A methionine in a surface loop of the Drosophila melanogaster Stellate protein CG33237 lay at the heart of the site studied here, where five side chains of the starting nanobody converged on it. None of the binders described was made or assayed, and all structures and binding effects are computed predictions.

Target sequence: MSSSQNNNSSWIDWFLGIKGNQFLCRVPTDYVQDTFNQMGLEYFSEILDVILKPVIDSSSGLLYGDEKKWYGMIHARYIRSERGLIAMHRKYMRGDFGSCPNISCDRQNTLPVGLSAVWGKSTVKIHCPRCKSNFHPKSDTQLDGAMFGPSFPDIFFSLLPNLTSPLDDPRT

Starting nanobody: ELQLVESGGGLVQAGGSLTVSCAASGDTFSLYSMGWSRQAPGKERELVAEIATSGKTKYADTVKGRFTISRDNAKNTLYLQMNSLKPEDTAMYYCAAVHAEEPPYIDHWGQGTQVTVSG

Folding the sequences together gives this model.
Amino acid sequence: MSSSQNNNSSWIDWFLGIKGNQFLCRVPTDYVQDTFNQMGLEYFSEILDVILKPVIDSSSGLLYGDEKKWYGMIHARYIRSERGLIAMHRKYMRGDFGSCPNISCDRQNTLPVGLSAVWGKSTVKIHCPRCKSNFHPKSDTQLDGAMFGPSFPDIFFSLLPNLTSPLDDPRT
Amino acid sequence: ELQLVESGGGLVQAGGSLTVSCAASGDTFSLYSMGWSRQAPGKERELVAEIATSGKTKYADTVKGRFTISRDNAKNTLYLQMNSLKPEDTAMYYCAAVHAEEPPYIDHWGQGTQVTVSG
Repeated sequence: MSSSQNNNSSWIDWFLGIKGNQFLCRVPTDYVQDTFNQMGLEYFSEILDVILKPVIDSSSGLLYGDEKKWYGMIHARYIRSERGLIAMHRKYMRGDFGSCPNISCDRQNTLPVGLSAVWGKSTVKIHCPRCKSNFHPKSDTQLDGAMFGPSFPDIFFSLLPNLTSPLDDPRT
Repeated sequence: ELQLVESGGGLVQAGGSLTVSCAASGDTFSLYSMGWSRQAPGKERELVAEIATSGKTKYADTVKGRFTISRDNAKNTLYLQMNSLKPEDTAMYYCAAVHAEEPPYIDHWGQGTQVTVSG
């Protein structure tokens, strides 16, 4: 059972509450703390305390400015996990990522995608599973595409075949 | 993409030593952070050791002082020297890689190499 330690005001809660960040899901504390999931994220242990602590403590302390990047990287890893795919599927069914601008796709719900896995290359796009095209999101999101990566839509639709389908979209 | 093949596992007596290796191909090895994970039957996976592209290392508390991770970028090979082995170290050992420029991906490939510590 997860601890009740005021995480509702944590850096993560604050960050996910920023307008334009609704494409992100919450990465669970136990996932972030698992050292296997931290592999390759150099200096992540120093950032871990900041992103898991209440915002008041983080705001009164020194923020290193890298919290967004490291959260984005662990987020990109998380959404490919079984738990993360389920979380993103819930957001997808709600329409959290917007719909396809192609009129022939009849408002098909879209999925976030990065054009690159490399941080700083491009902002997040939306992928339509019906026309297989990527578009700029209508929202004023400035999230880095590396927070999602280029393979996420393919993984989402192939690894969870019974969770979602363009034909099973509640809007169809 | 980086392809990884583990080798060097075997049966060893408690208190003994063993080196496992991971041969890499298909990409530029020096661009990857490398690590060893292990999984025993009925247990969750555990990241045992990690070595960054900079050469900086990290170890799980369960192996600190006994295991040494190293890499040879000229030979595209990752090593894990395991000393003072205990029966609790018995597991399938897997190497893993994360591209320094593409950190969302962990490449955990091959069938692993079995280490069995008797006694």

Residues are numbered sequentially along each chain, without an antibody numbering scheme. The methionine, target M39, was surrounded by binder L47, E50, A96, V98 and I106. The nanobody framework also covered target F36, while CDR3 extended across a target helix bearing M73, A76, R77 and R80. Each variant was built on and compared with the best design so far, called the baseline.

## Variant 1: E50H and E101N

What E50H and E101N produced was far weaker predicted binding. Binder E50, in CDR2, had rested against target M39 and hydrogen-bonded to the G40 backbone, whereas binder E101 had only grazed the target. Loss of the E50 contacts was a plausible cause, but the variant could not be placed reliably and the substitutions were never separated. Neither was kept.

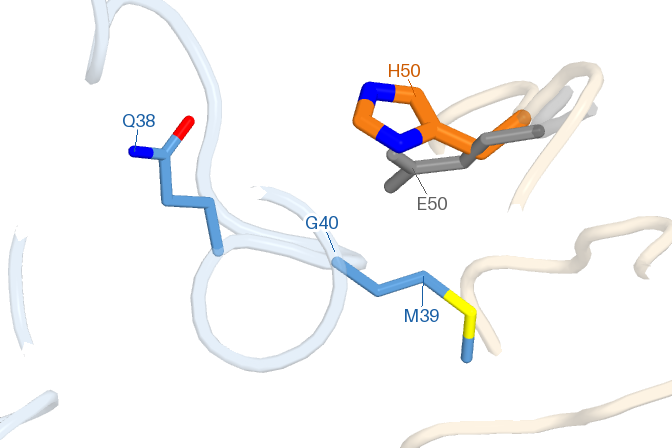
E50H beside target Q38, M39 and G40, with the old side chain gray, the new one orange and target residues blue. Here and below, any dashes link polar atoms that lie close in one sampled model; the text follows the consensus of the predictions, so the two can differ.

## Variant 2: Y105L

After Y105L, the binder showed roughly the same predicted affinity as the baseline, which was retained. The CDR3 tyrosine had lain against target R80 and A117, while the leucine met F36 and R77 in a shifted pose. New contacts, including a salt bridge from binder K56 to target E46, may have offset those lost.

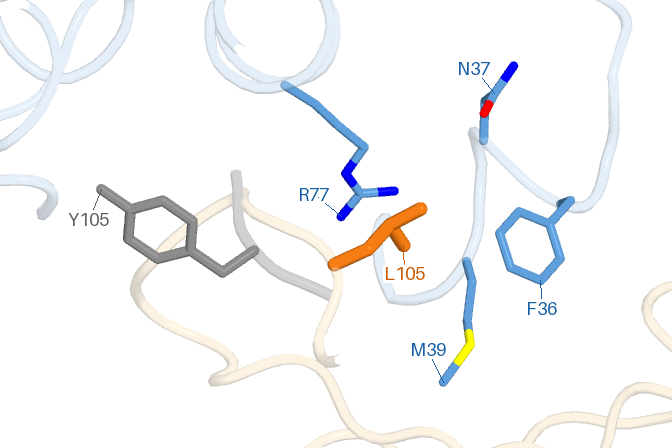
Y105L near target F36, N37, M39 and R77, with the old binder laid onto the new pose.

## Variant 3: A97L

Once A97L was in the sequence, computed affinity was far lower, and the variant was discarded. Binder A97 had scarcely reached target M39, although both its neighbors packed there. No dependable pose emerged for the variant; a larger side chain may have crowded the base of CDR3.

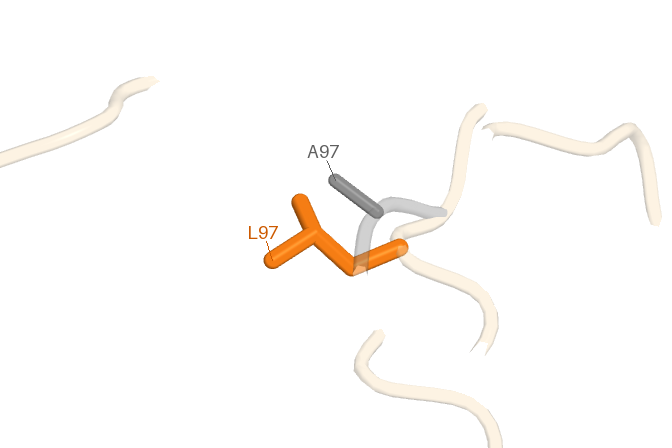
A97L, with the old binder superimposed on the new pose and no target residue near enough to draw.

## Variant 4: P104A

With P104A, the binder was predicted to grip the target better, and this variant became the baseline. The CDR3 proline had packed against target A76, whereas alanine only brushed M73, A76, R77 and R80. These contacts did not explain the gain, though release from the proline ring may have let the loop settle more favorably.

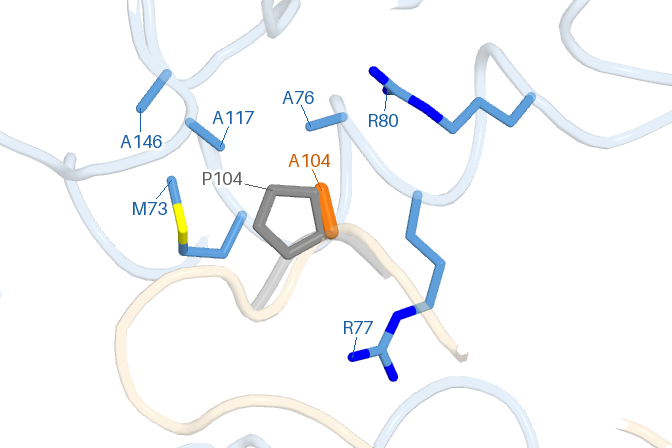
P104A among target M73, A76, R77, R80, A117 and A146.

## Variant 5: P103S

Of the baseline and the P103S variant, neither was clearly the better predicted binder, so proline stayed. Serine preserved the backbone hydrogen bond to target R77 but gave up the packing on M73. This suggested that the proline's contact contributed little, or that a new one between binder I106 and target M39 compensated.

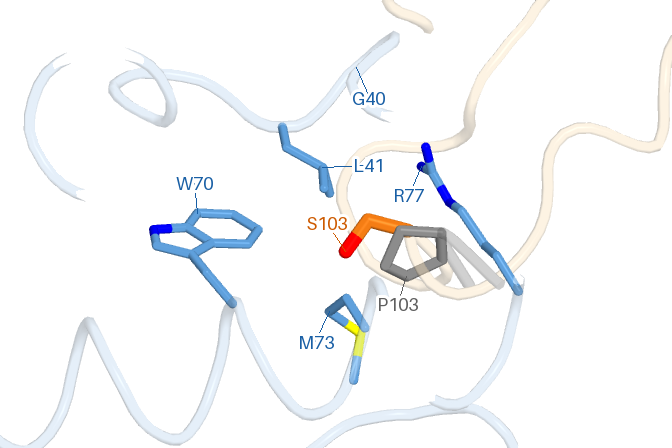
P103S near target G40, L41, W70, M73 and R77.

## Variant 6: S33I

S33I produced essentially unaltered predicted binding and was not adopted. The CDR1 serine had skimmed target M39 and G40, and the larger isoleucine packed against G40. Binder V98, however, lost its own contact with that glycine, so the added bulk may simply have traded one interaction for another.

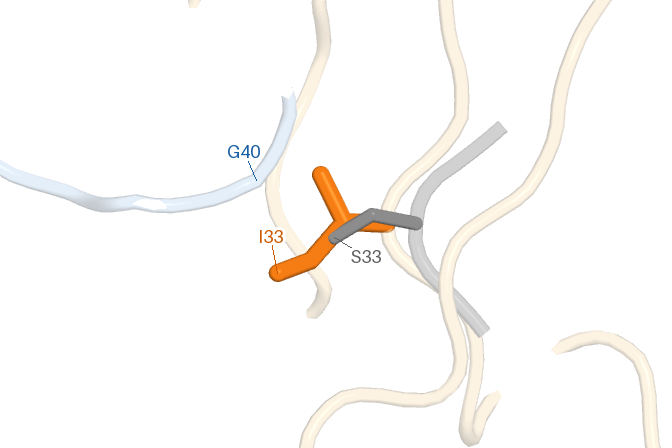
S33I beside target G40.

## Variant 7: V98D

After V98D, the binder showed a large loss in predicted affinity, and valine was retained. This CDR3 side chain had covered target M39 and G40. The variant gave no trustworthy pose, but burying a carboxylate against methionine would be expected to strip away its water with little in return.

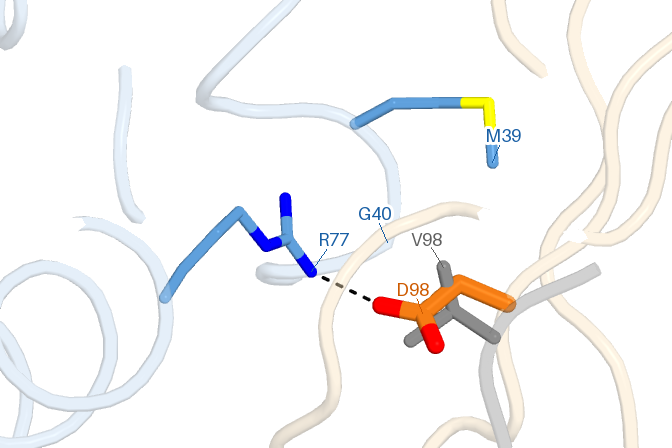
V98D near target M39, G40 and R77.

## Variant 8: S54D and E102L

Once S54D and E102L were in place, modelled affinity was higher, and both joined P104A in the baseline. Binder position 54, in CDR2, remained peripheral, grazing target Y43 instead of E42. In CDR3, leucine lay against target A117 as glutamate had, and was plausibly a better partner for that nonpolar residue. Binder S33 also gained a hydrogen bond to target E42, and binder I106 a contact with target M39. Neither substitution could be credited alone.

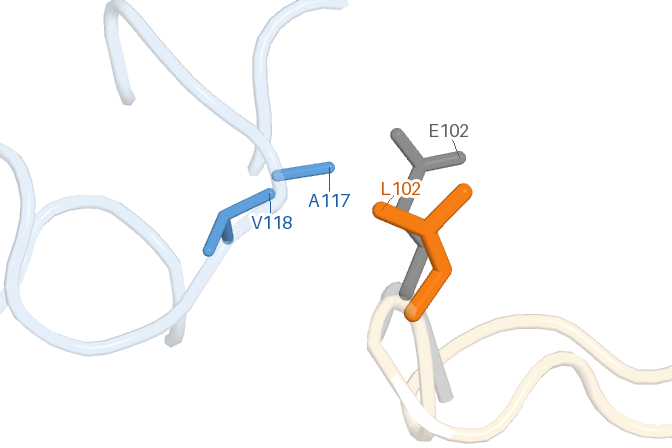
E102L beside target A117 and V118.

## Variant 9: A52G and V98Y

With A52G and V98Y, the binder was predicted to hold the target far less well, and the pair was dropped. Glycine gave up the CDR2 alanine's packing on target E42. Tyrosine still met target M39 and G40, but binder A96 lost M39 and binder P103 lost target M73. The ring may have been too large for the space, although the glycine could also have been responsible.

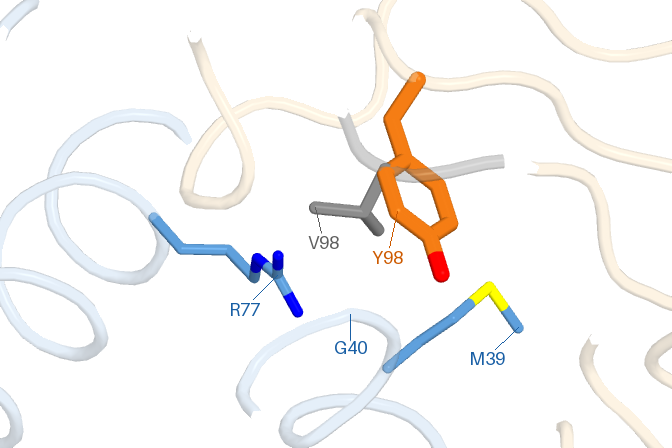
V98Y near target M39, G40 and R77.

## Variant 10: I106P

Between the baseline and the I106P variant, the better predicted binder was the baseline. The CDR3 isoleucine had spanned target M39 and R77, linking the loop and helix of the site. Proline reached only R77, and gains elsewhere, including a salt bridge from binder K58 to target E46, apparently did not make up the difference.

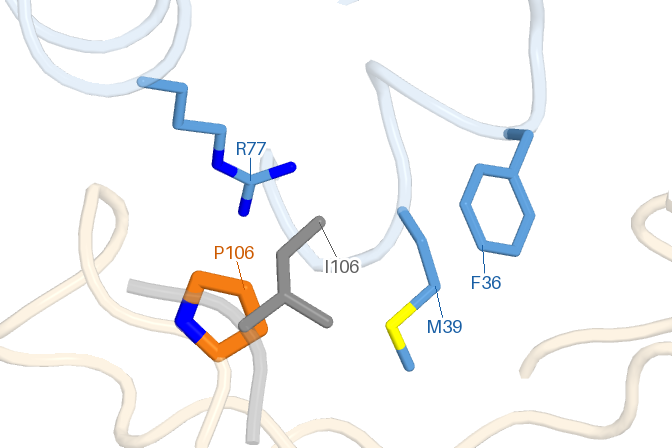
I106P near target F36, M39 and R77.

## Variant 11: L102E and A104P

What L102E and A104P produced was weaker predicted binding, so the baseline stood. These reversions left S54D as the only difference from the starting nanobody. Glutamate still touched target A117, while proline packed on M73 and A76 and made a backbone hydrogen bond to R77, replacing the one alanine by then made to R80. The contacts offered no clear explanation, but the result supported binder L102 and A104 as a pair.

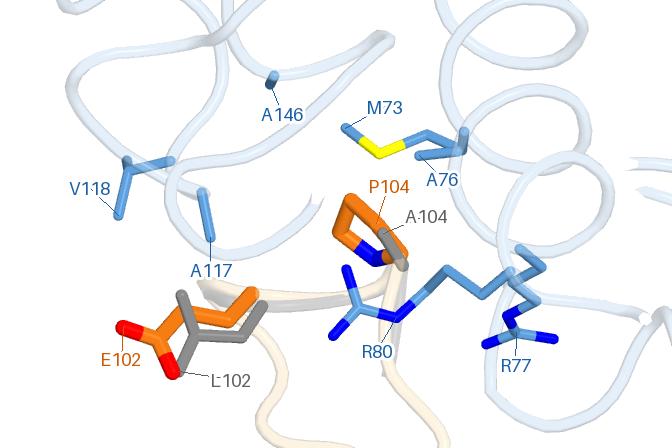
A104P and L102E among target M73, A76, R77, R80, A117, V118 and A146.

## Variant 12: A97I

After A97I, predicted affinity fell far below that of the baseline, and alanine was kept. As with leucine, the complex could not be modelled with confidence. Since the alanine hardly touched target M39, the two results suggested a limit on size within the nanobody itself.

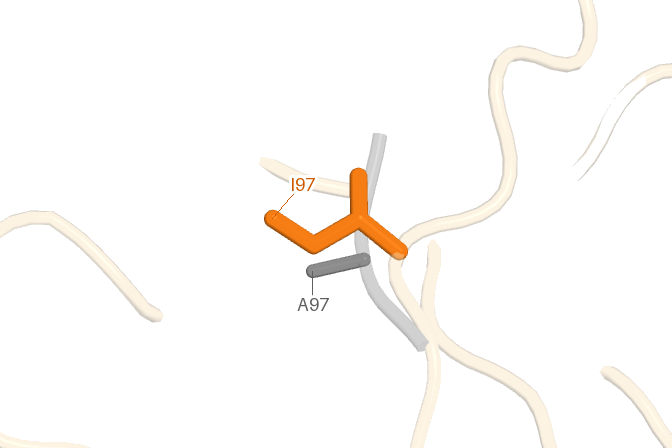
A97I, with the old binder overlaid on the new pose and no target residue within drawing range.

## Variant 13: M34V and Y105G

Once M34V and Y105G were introduced, computed affinity was much lower, and neither was carried forward. Binder position 34, in CDR1, stayed at the fringe of target M39. Glycine made a backbone hydrogen bond to target R80 but lacked the tyrosine's packing on R80 and A117, and binder L47 lost target M39. Because leucine had been tolerated at 105, loss of hydrophobic bulk was a reasonable explanation, though M34V may have contributed.

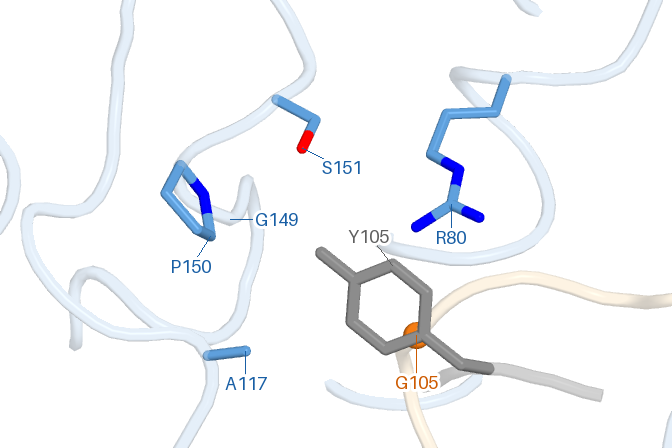
Y105G near target R80, A117, G149, P150 and S151.

## Variant 14: T53S and I106P

With T53S and I106P, the modelled grip on the target was far worse, and the baseline was unchanged. Serine lost the CDR2 threonine's faint contact with target E42. Proline met target R80 instead of M39 and R77, and binder D54 came close to the like-charged target E42. I106P had already been unfavorable alone, and this repulsion may have added to the cost.

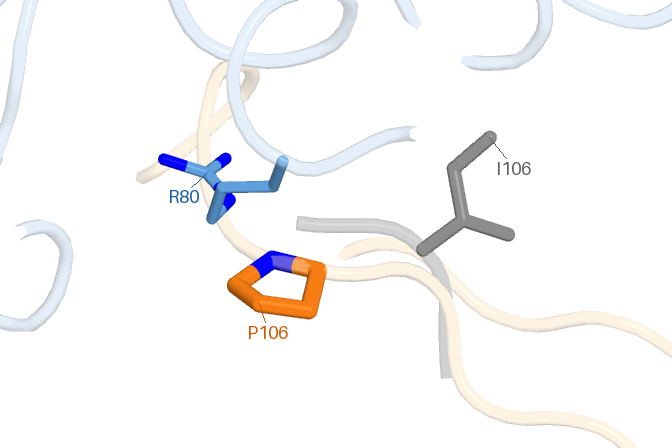
I106P beside target R80, with the old binder laid onto the new pose.

## Variant 15: P103L

Of the baseline and the P103L variant, the stronger predicted binder was the variant, which became the new baseline. Leucine kept the packing on target M73 and the backbone hydrogen bond to R77, and also reached L41 and W70. Binder I106 gained target F36 as well. Since serine had brought no benefit here, filling this hydrophobic patch probably mattered more than removing proline.

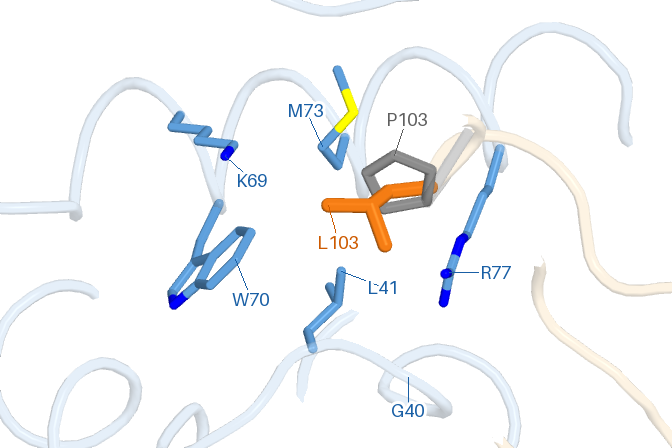
P103L among target G40, L41, K69, W70, M73 and R77.

## Variant 16: S33D and Y105D

S33D and Y105D produced weaker predicted binding and were set aside. Binder D33, like the serine, made only glancing contact with target M39 and G40. Binder D105 formed a salt bridge with target R80, but the tyrosine's packing disappeared, and binder L102 also left target A117. The charge pair may have been a poor exchange for nonpolar contact, although the two aspartates were not examined separately.

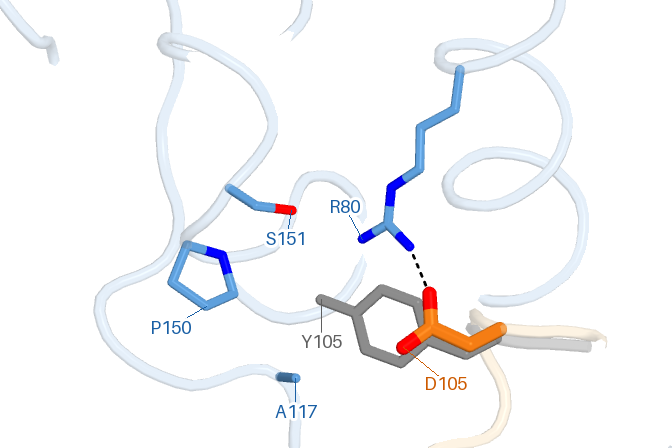
Y105D near target R80, A117, P150 and S151.

## The final design and the preferences of the site

The best design was variant 15, carrying S54D, E102L, P103L and P104A. It was predicted to bind far better than the starting nanobody, and its interface was modelled with confidence.

Final sequence: ELQLVESGGGLVQAGGSLTVSCAASGDTFSLYSMGWSRQAPGKERELVAEIATDGKTKYADTVKGRFTISRDNAKNTLYLQMNSLKPEDTAMYYCAAVHAELLAYIDHWGQGTQVTVSG

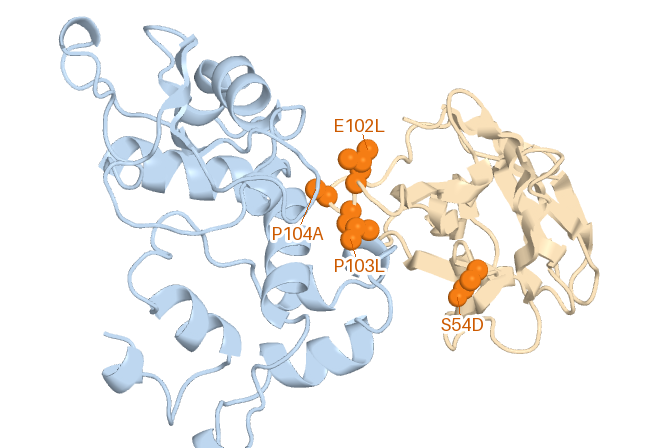
The whole final complex, with the target pale blue, the binder pale orange and side chains that differ from the start as orange spheres.

The predictions favored a largely nonpolar enclosure of target F36, M39 and G40, built from binder L47, A96, V98 and I106. Hydrogen bonds from binder R45 to target N37 and from binder E50 to the target G40 backbone bordered it. Along CDR3, they favored leucine at 103 against target L41, W70 and M73, alanine over proline at 104, and probably a bulky hydrophobic residue at 105. Leucine at 102, against target A117, was favored only in combinations, as it was never examined alone.

The predictions argued against enlarging binder A97, placing a negative charge at 98, or putting proline at 106. Paired substitutions also counted, less certainly, against histidine at 50, tyrosine at 98, and glycine or aspartate at 105. Overall, they favored preserving the close fit around target M39 while extending hydrophobic contact from the tip of CDR3.